The target is a carrier domain-containing protein from Rothia, possibly one domain of a longer chain: MSAFETLRPIMEKYIVEPDSLQIAFDEPTTDLFSLGMDSMGAFALLDDLAAEGAVVEFTELVENPTVEFIASRLG

The starting binder is a nanobody: QVQLQESGGGLVQAGGSLRLSCAASGSISSNNVMGWYRQAPGKEREFVAAIWSEGSTYYADSVKGRFTISRDNAKNTVYLQMNSLKPEDTAVYYCAVIDMGPPRKLYWGQGTQVTVSS

Predicted starting complex, target first:
Amino acid sequence: MSAFETLRPIMEKYIVEPDSLQIAFDEPTTDLFSLGMDSMGAFALLDDLAAEGAVVEFTELVENPTVEFIASRLG
Amino acid sequence: QVQLQESGGGLVQAGGSLRLSCAASGSISSNNVMGWYRQAPGKEREFVAAIWSEGSTYYADSVKGRFTISRDNAKNTVYLQMNSLKPEDTAVYYCAVIDMGPPRKLYWGQGTQVTVSS
């Protein structure tokens, strides 16, 4: 399963607007906070990524809040 | 520019408690994250806890139930209440602040030593 295939169901929980979710994957360098991910979503995302075996540190996520970055860690 | 001043570190017996403080001065956006990291000798710096300006908190698994992060937004100050301390908690504790911007900027304190004796 590709990193995008793994990540899409995870990100659906944190980006509510369907058009914004589409942009997150179509333009994977787009800032996820600008697409509607909030503080609780960011924290919950870290837990979801850990469950997938991805090591993403909190400040790394906040400094690089993009599908491109997160996908690179799902490898 | 943001300047960070940590305090509250020290020597404590296992099972004891300490409270760390970190005051942020300078200009910071209302949307920000304050938090704590720690680094033990010979180990990588590790995340401890974070609190967003609206109050949401997140903890490393190793400290859940023992440490409590809180903040006073009027003073731009973050606190870490550390209870049930173990020798494994011995480290330099660093305050960190992320100004969510735009632009996002990360600031680090100089650290405060916490030593837990067995």
């Amino acid at each position: 399963m590709s990193a995008f295939e793994t990540l899409r169901p995870i990100m659906e929980k944190y980006i509510v607007e369907p058009d914004s979710l589409q942009i997150a994957f179509d333009e994977p360098t787009t800032d996820l906070f600008s697409l509607g991910m909030d503080s609780m979503g960011a924290f919950a995302l870290l837990d979801d990524l850990a469950a997938e075996g991805a090591v993403v540190e909190f400040t790394e996520l906040v400094e690089n809040p993009t599908v491109e970055f997160i996908a690179s860690r799902l490898g | 520019q943001v300047q960070l001043q940590e305090s509250g570190g020290g020597l404590v017996q296992a099972g004891g408690s300490l409270r760390l403080s970190c005051a942020a001065s300078g200009s910071i956006s209302s949307n920000n994250v304050m938090g704590w990291y720690r680094q033990a000798p010979g180990k990588e710096r590790e995340f401890v806890a974070a609190i967003w300006s609206e109050g949401s908190t997140y903890y490393a698994d190793s400290v859940k139930g023992r440490f409590t992060i809180s903040r006073d937004n009027a003073k731009n100050t973050v606190y870490l209440q550390m209870n049930s301390l173990k020798p494994e908690d011995t480290a330099v504790y660093y305050c960190a602040v992320i100004d969510m911007g735009p632009p996002r900027k990360l600031y680090w304190g100089q650290g405060t030593q916490v030593t837990v004796s067995s």

The site centres on the target's helical residues Phe33, Ser39, Met40, Phe43, Leu46, Asp47, Phe58, Thr59 and Val62, along with loop residues Asp31, Glu57 and Pro65. Numbering runs sequentially along each chain and follows no antibody scheme. All structures and reported effects come from computation, not measurement. Each design edits the template, the best binder so far, and is compared with it.

## Design 1: Positions 52 and 100

Changing Trp52 to Asn and Met100 to Ser is predicted to destabilize the complex greatly. In the template, CDR2's Trp52 spans target Phe33, Ser39, Ala42, Phe43 and Phe58, while CDR3's Met100 touches target Phe33 and Val62. Both replacements remove hydrophobic bulk, but the variant cannot be placed reliably, and their effects cannot be separated here.

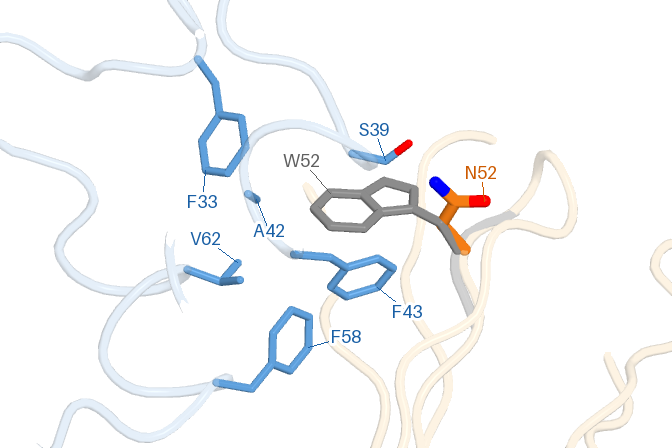
Trp52 to Asn, overlaid on the template's pose, with the old side chain gray, the new orange, and target residues including Phe33, Phe43 and Phe58 blue. Dashes in these pictures mark polar contacts in a single prediction; the discussion ignores those that don't recur across predictions.

## Design 2: Position 98

With Ile98 to Phe in CDR3, the modelled interaction gets weaker. Isoleucine touches only target Val62, whereas the ring also reaches target Phe58 and Thr59. The added contacts do not explain the loss.

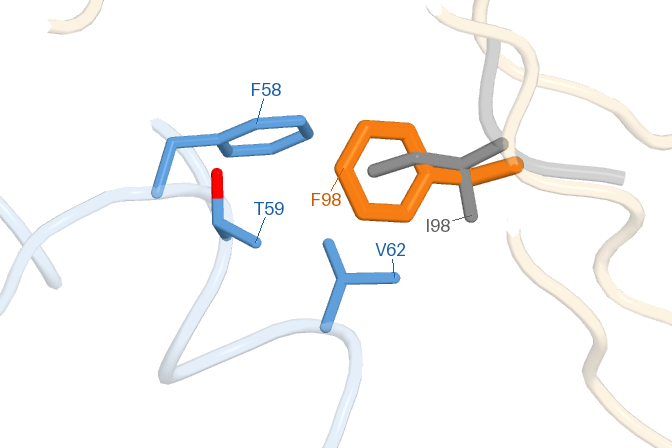
Ile98 to Phe beside target Phe58, Thr59 and Val62.

## Design 3: Positions 58 and 98

Combining Tyr58 to Lys with Ile98 to Phe is predicted to be about neutral. CDR2's Tyr58 lies against target Phe43 and Leu46 and hydrogen-bonds to target Asp47. Lysine keeps Phe43 and forms a salt bridge with Asp47, perhaps offsetting the cost of Phe98.

The binder also shifts, bringing Phe98 against target Phe33, Ser39, Phe58 and Val62. Binder Val33 and Phe47 leave target Phe58, and binder Tyr37 loses its hydrogen bond to target Thr59. Without a gain, the template stays.

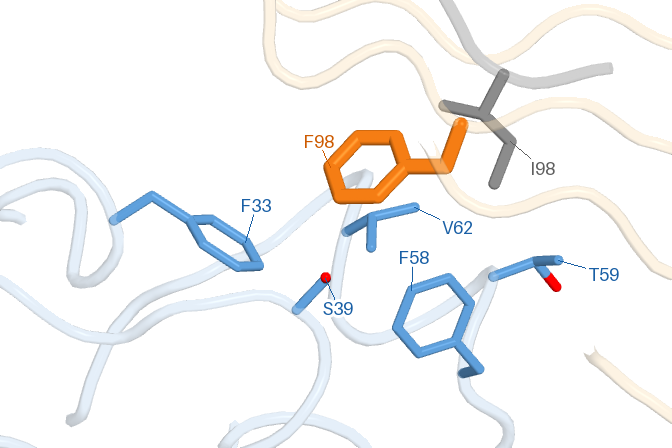
Ile98 to Phe with target Phe33, Ser39, Phe58, Thr59 and Val62.

## Design 4: Positions 52 and 104

Trp52 to Asn with Arg104 to Ala is expected to give a weaker binder. CDR3's Arg104 forms a salt bridge with target Asp31, hydrogen-bonds to the target's Val62 backbone and rests against Pro65. In a shifted pose, alanine touches only target Phe33, while Asn52 merely grazes target Ser39 and Met40. Either loss could contribute.

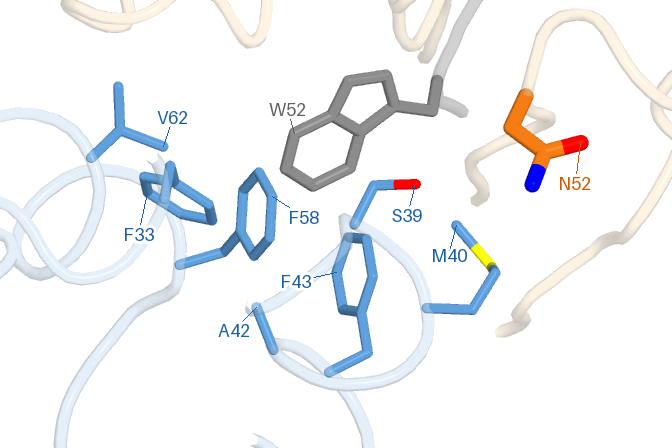
Trp52 to Asn among target Ser39, Met40, Phe43 and Phe58.

## Design 5: Positions 98 and 100

The pair Ile98 to Phe and Met100 to Ser is predicted to be deleterious. The binder shifts as in design 3, and Ser100 makes no lasting contact. Phe98 now covers target Phe33 and Val62, methionine's former partners, which may partly compensate.

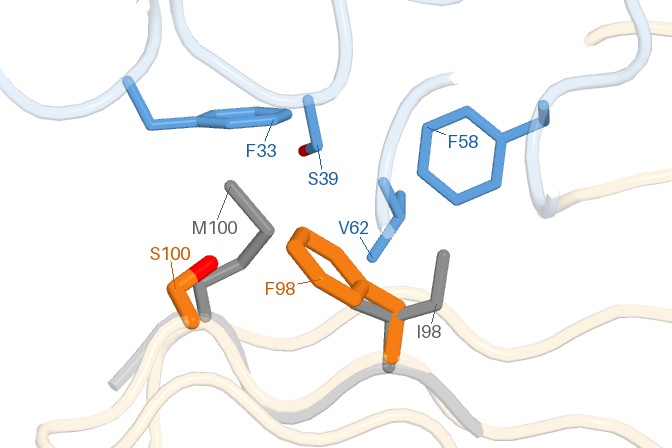
Ile98 to Phe and Met100 to Ser near target Phe33, Phe58 and Val62, with the old binder overlaid on the new pose.

## Design 6: Position 100

Met100 to Asp makes the modelled interaction far weaker. No dependable pose emerges. A short, charged side chain is probably a poor match for target Phe33 and Val62, since burying a carboxylate costs it its surrounding water.

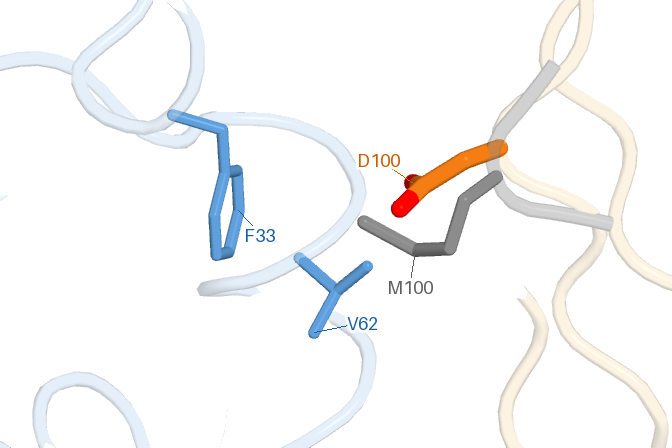
Met100 to Asp near target Phe33 and Val62, overlaid on the template's pose.

## Design 7: Position 100

On its own, Met100 to Ser is predicted to be severely deleterious. The binding arrangement again becomes uncertain. Serine is uncharged, so the shared problem with aspartate seems to be losing methionine's nonpolar reach to target Phe33 and Val62. This edit alone could account for design 1.

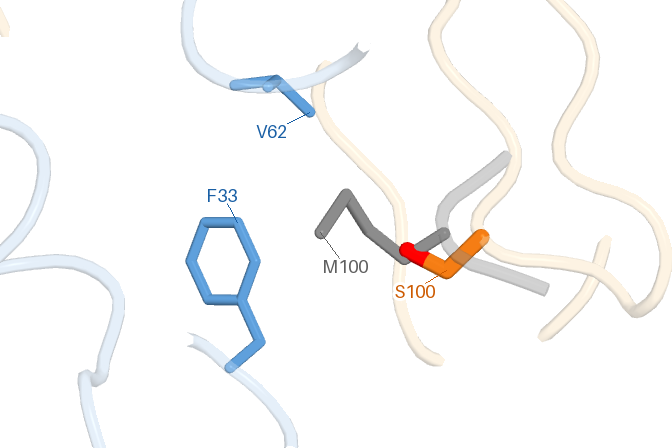
Met100 to Ser on the template's pose, with target Phe33 and Val62.

## Design 8: Position 33

Val33 to Tyr, in CDR1, is expected to yield a much weaker binder. The valine sits against target Phe58, and a large phenolic ring may not fit there. With the variant's placement unresolved, crowding remains an inference.

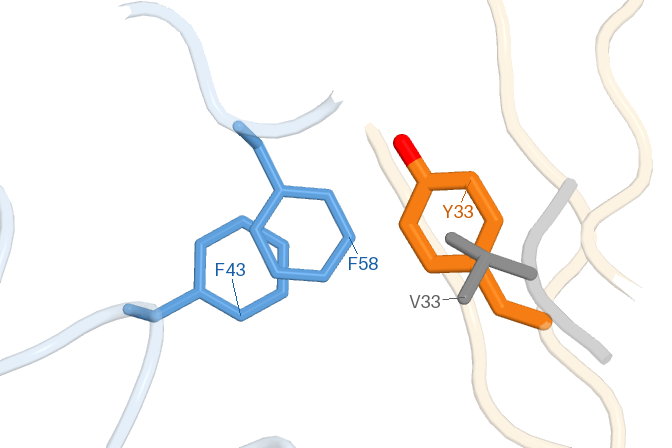
Val33 to Tyr beside target Phe43 and Phe58.

## Design 9: Positions 50 and 100

Together, Ala50 to Leu and Met100 to Ser sharply destabilize the predicted complex. CDR2's Ala50 touches target Phe43 and Phe58, but no trustworthy pose shows what leucine does there. Because Ser100 alone is similarly damaging, this design says little about Leu50.

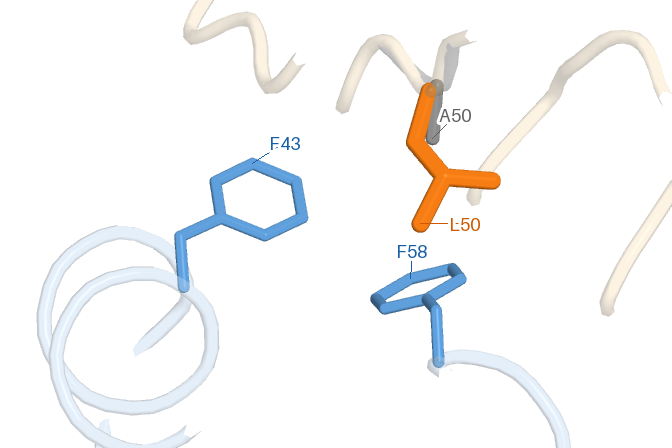
Ala50 to Leu near target Phe43 and Phe58, overlaid on the template's pose.

## Design 10: Position 98

Changing Ile98 to Leu weakens the modelled interaction. Leucine still touches target Val62, but the binder's Met100 no longer does. Moving a side chain's branch point may be enough to disturb a neighbour.

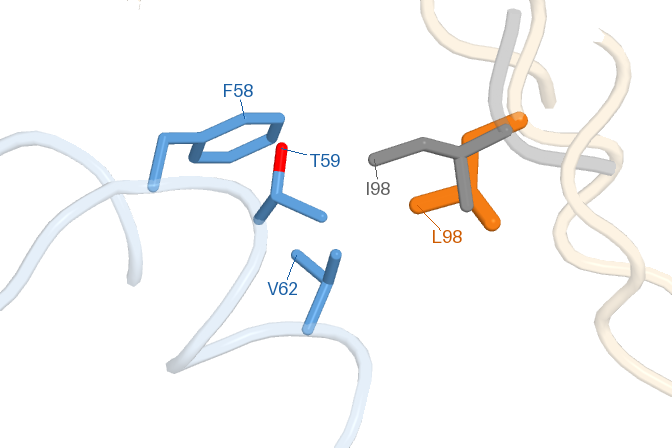
Ile98 to Leu with target Phe58, Thr59 and Val62.

## Design 11: Position 54

Glu54 to Gln, in CDR2, is predicted to destabilize the complex. Glutamate hydrogen-bonds to target Ser39, while glutamine finds no steady partner. The neutral amide is a weaker acceptor than a carboxylate, which may explain the lost bond.

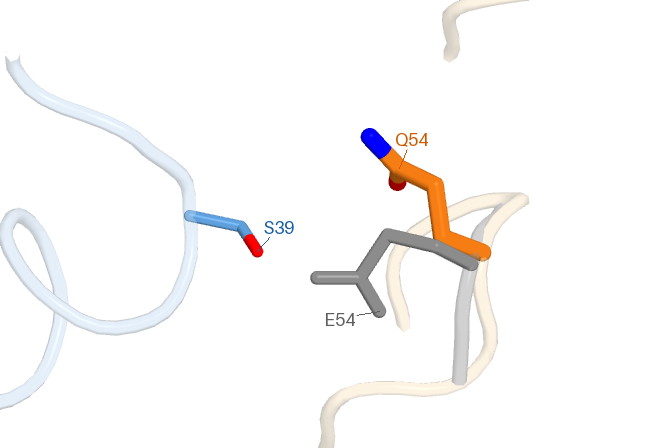
Glu54 to Gln near target Ser39.

## Design 12: Positions 54 and 58

A far weaker binder is expected from Glu54 to Ser with Tyr58 to Ile. Its pose cannot be established. Serine is probably too short to reach target Ser39, and isoleucine's side chain cannot hydrogen-bond to target Asp47, but neither edit is isolated.

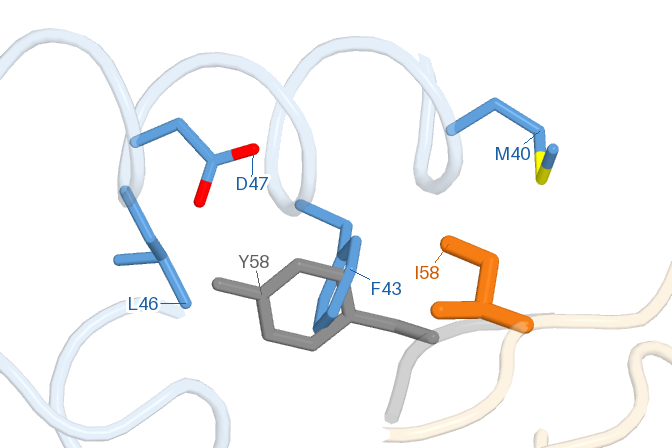
Tyr58 to Ile beside target Met40, Phe43, Leu46 and Asp47.

## Design 13: Position 104

Arg104 to His is predicted to be deleterious. Histidine still touches target Val62, but a hydrogen bond replaces the salt bridge to target Asp31, and the links to the target's Val62 backbone and Pro65 disappear. Arginine's length and charge appear to suit this edge of the site.

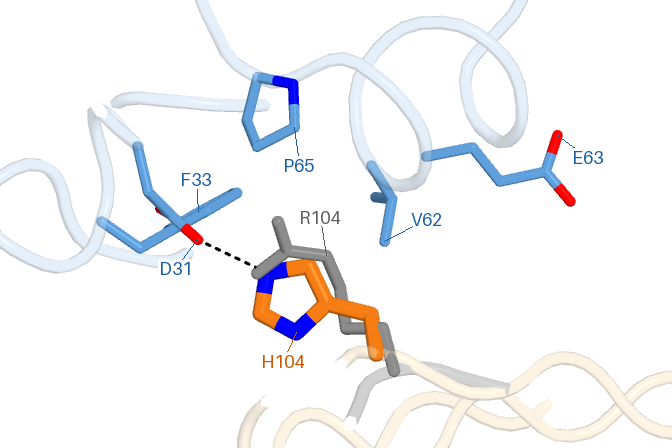
Arg104 to His with target Asp31, Val62 and Pro65.

## Design 14: Positions 50 and 98

With Ala50 to Leu and Ile98 to Phe, the modelled interaction gets stronger. Leu50 meets target Phe43 and Phe58, as alanine did, while Phe98 trades target Val62 for Phe58 and Thr59. In the binder's framework, Tyr37 loses its hydrogen bond to target Thr59, and Phe47 leaves target Phe58.

Since Phe98 alone is unfavourable in design 2, adding Leu50 makes the difference, perhaps by filling space beside the two target rings. Both edits enter the template.

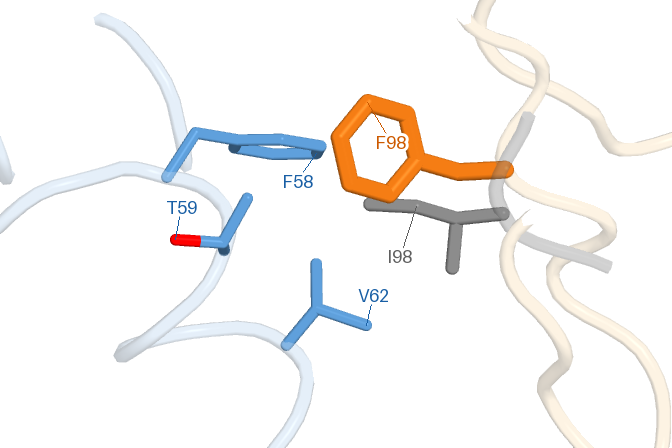
Ile98 to Phe alongside target Phe58, Thr59 and Val62.

## Design 15: Position 98

Phe98 to Ser is predicted to destabilize the new template drastically. No convincing pose remains. Serine probably cannot replace the ring's cover over target Phe58 and Thr59, so Leu50 seems to need a hydrophobic partner here.

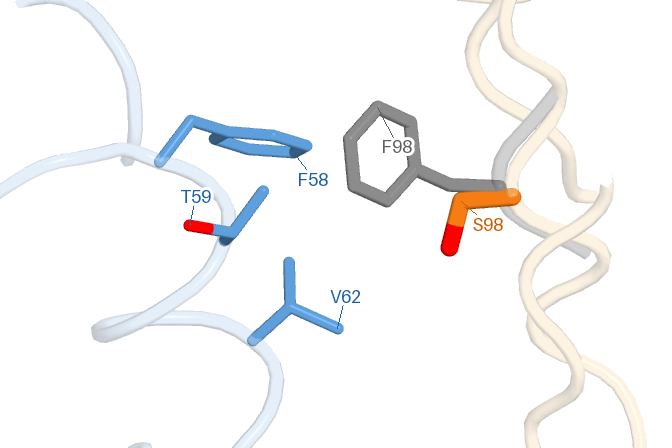
Phe98 to Ser near target Phe58, Thr59 and Val62, overlaid on the template's pose.

## Design 16: Position 52

Trp52 to Asn is expected to make a stronger binder. Asparagine gives up most of tryptophan's contacts but keeps target Phe43 and hydrogen-bonds to target Ser39, which binder Glu54 releases. Binder Val33 gains target Phe43, and binder Ser56 gains target Met40.

Unlike designs 1 and 4, this one retains both Met100 and Arg104. With Leu50 and Phe98 also supplying bulk, a compact polar residue may fit better. Asn52 joins the template.

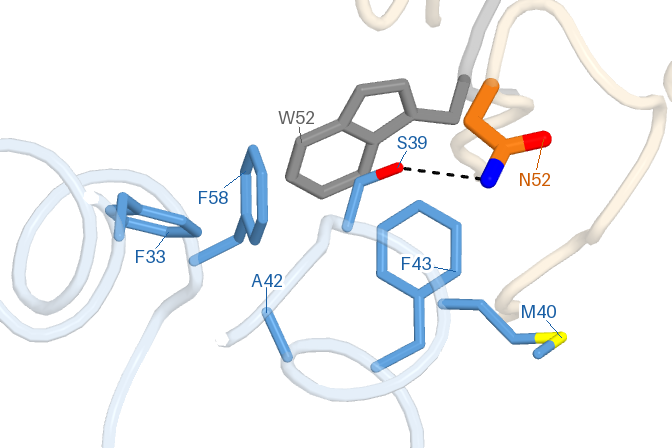
Trp52 to Asn surrounded by target Phe33, Ser39, Met40, Phe43 and Phe58.

## Design 17: Position 100

On this template, Met100 to Ser gives a weaker modelled interaction. Serine keeps target Phe33, touches target Asp38 and forms hydrogen bonds with target Ser39, but loses target Val62. Meanwhile, binder Asn52 loses its bond to Ser39, and binder Ser56 leaves target Met40 and Phe43. The new polar contacts apparently do not repay these losses.

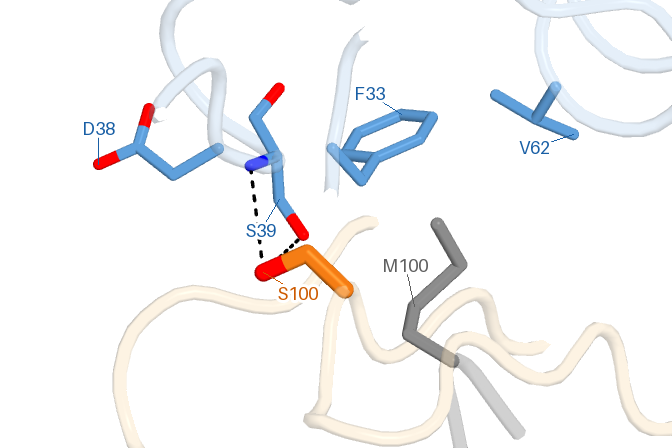
Met100 to Ser with target Phe33, Asp38, Ser39 and Val62.

## Design 18: Position 101

Gly101 to Asn, in CDR3, is predicted to be beneficial. Neither residue makes steady contact with the target, but binder Met100 gains target Phe58, while binder Arg104 loses its bond to the target's Val62 backbone. Replacing flexible glycine may adjust the loop, although the contacts do not settle the cause. The edit is kept.

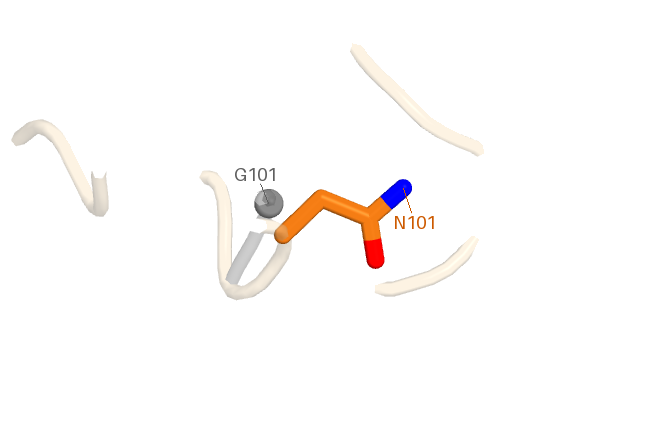
Gly101 to Asn, with no target residue close enough to draw.

## The resulting binder

The best design overall carries Leu50, Asn52, Phe98 and Asn101. It has a confidently modelled interface and is expected to be a far stronger binder than the starting nanobody.

Its sequence is: QVQLQESGGGLVQAGGSLRLSCAASGSISSNNVMGWYRQAPGKEREFVALINSEGSTYYADSVKGRFTISRDNAKNTVYLQMNSLKPEDTAVYYCAVFDMNPPRKLYWGQGTQVTVSS

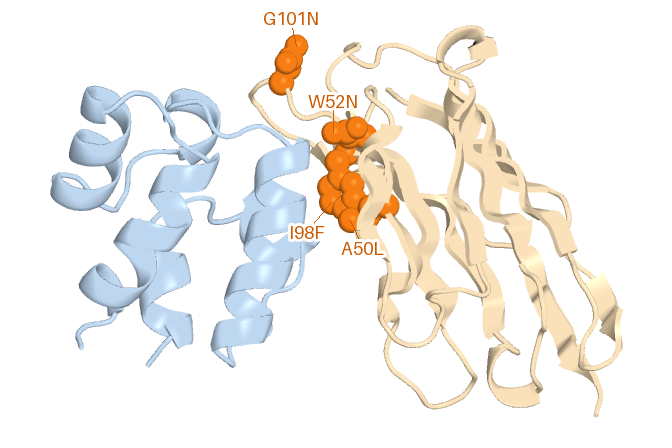
The final complex, with the target pale blue, the binder pale orange and the changed side chains as orange spheres.

## What the target asks of a binder

The predictions favor hydrophobic cover over target Phe33, Phe43, Phe58 and Val62, supplied by a compact Val33, the pairing of Leu50 with Phe98, and a long, nonpolar Met100. Binder Tyr58 extends this cover to target Leu46, though lysine appears tolerated there alongside Phe98.

Around this core, they favor Arg104 opposite target Asp31 and a hydrogen-bonding partner for target Ser39, first Glu54 and later Asn52. Asn101 seems to help indirectly.

They disfavor serine or aspartate at binder position 100, serine at 98, tyrosine at 33 and shorter side chains at 104. Context matters too: Phe98 is predicted to help only when accompanied by Leu50, and extra contacts alone do not ensure a stronger modelled interaction.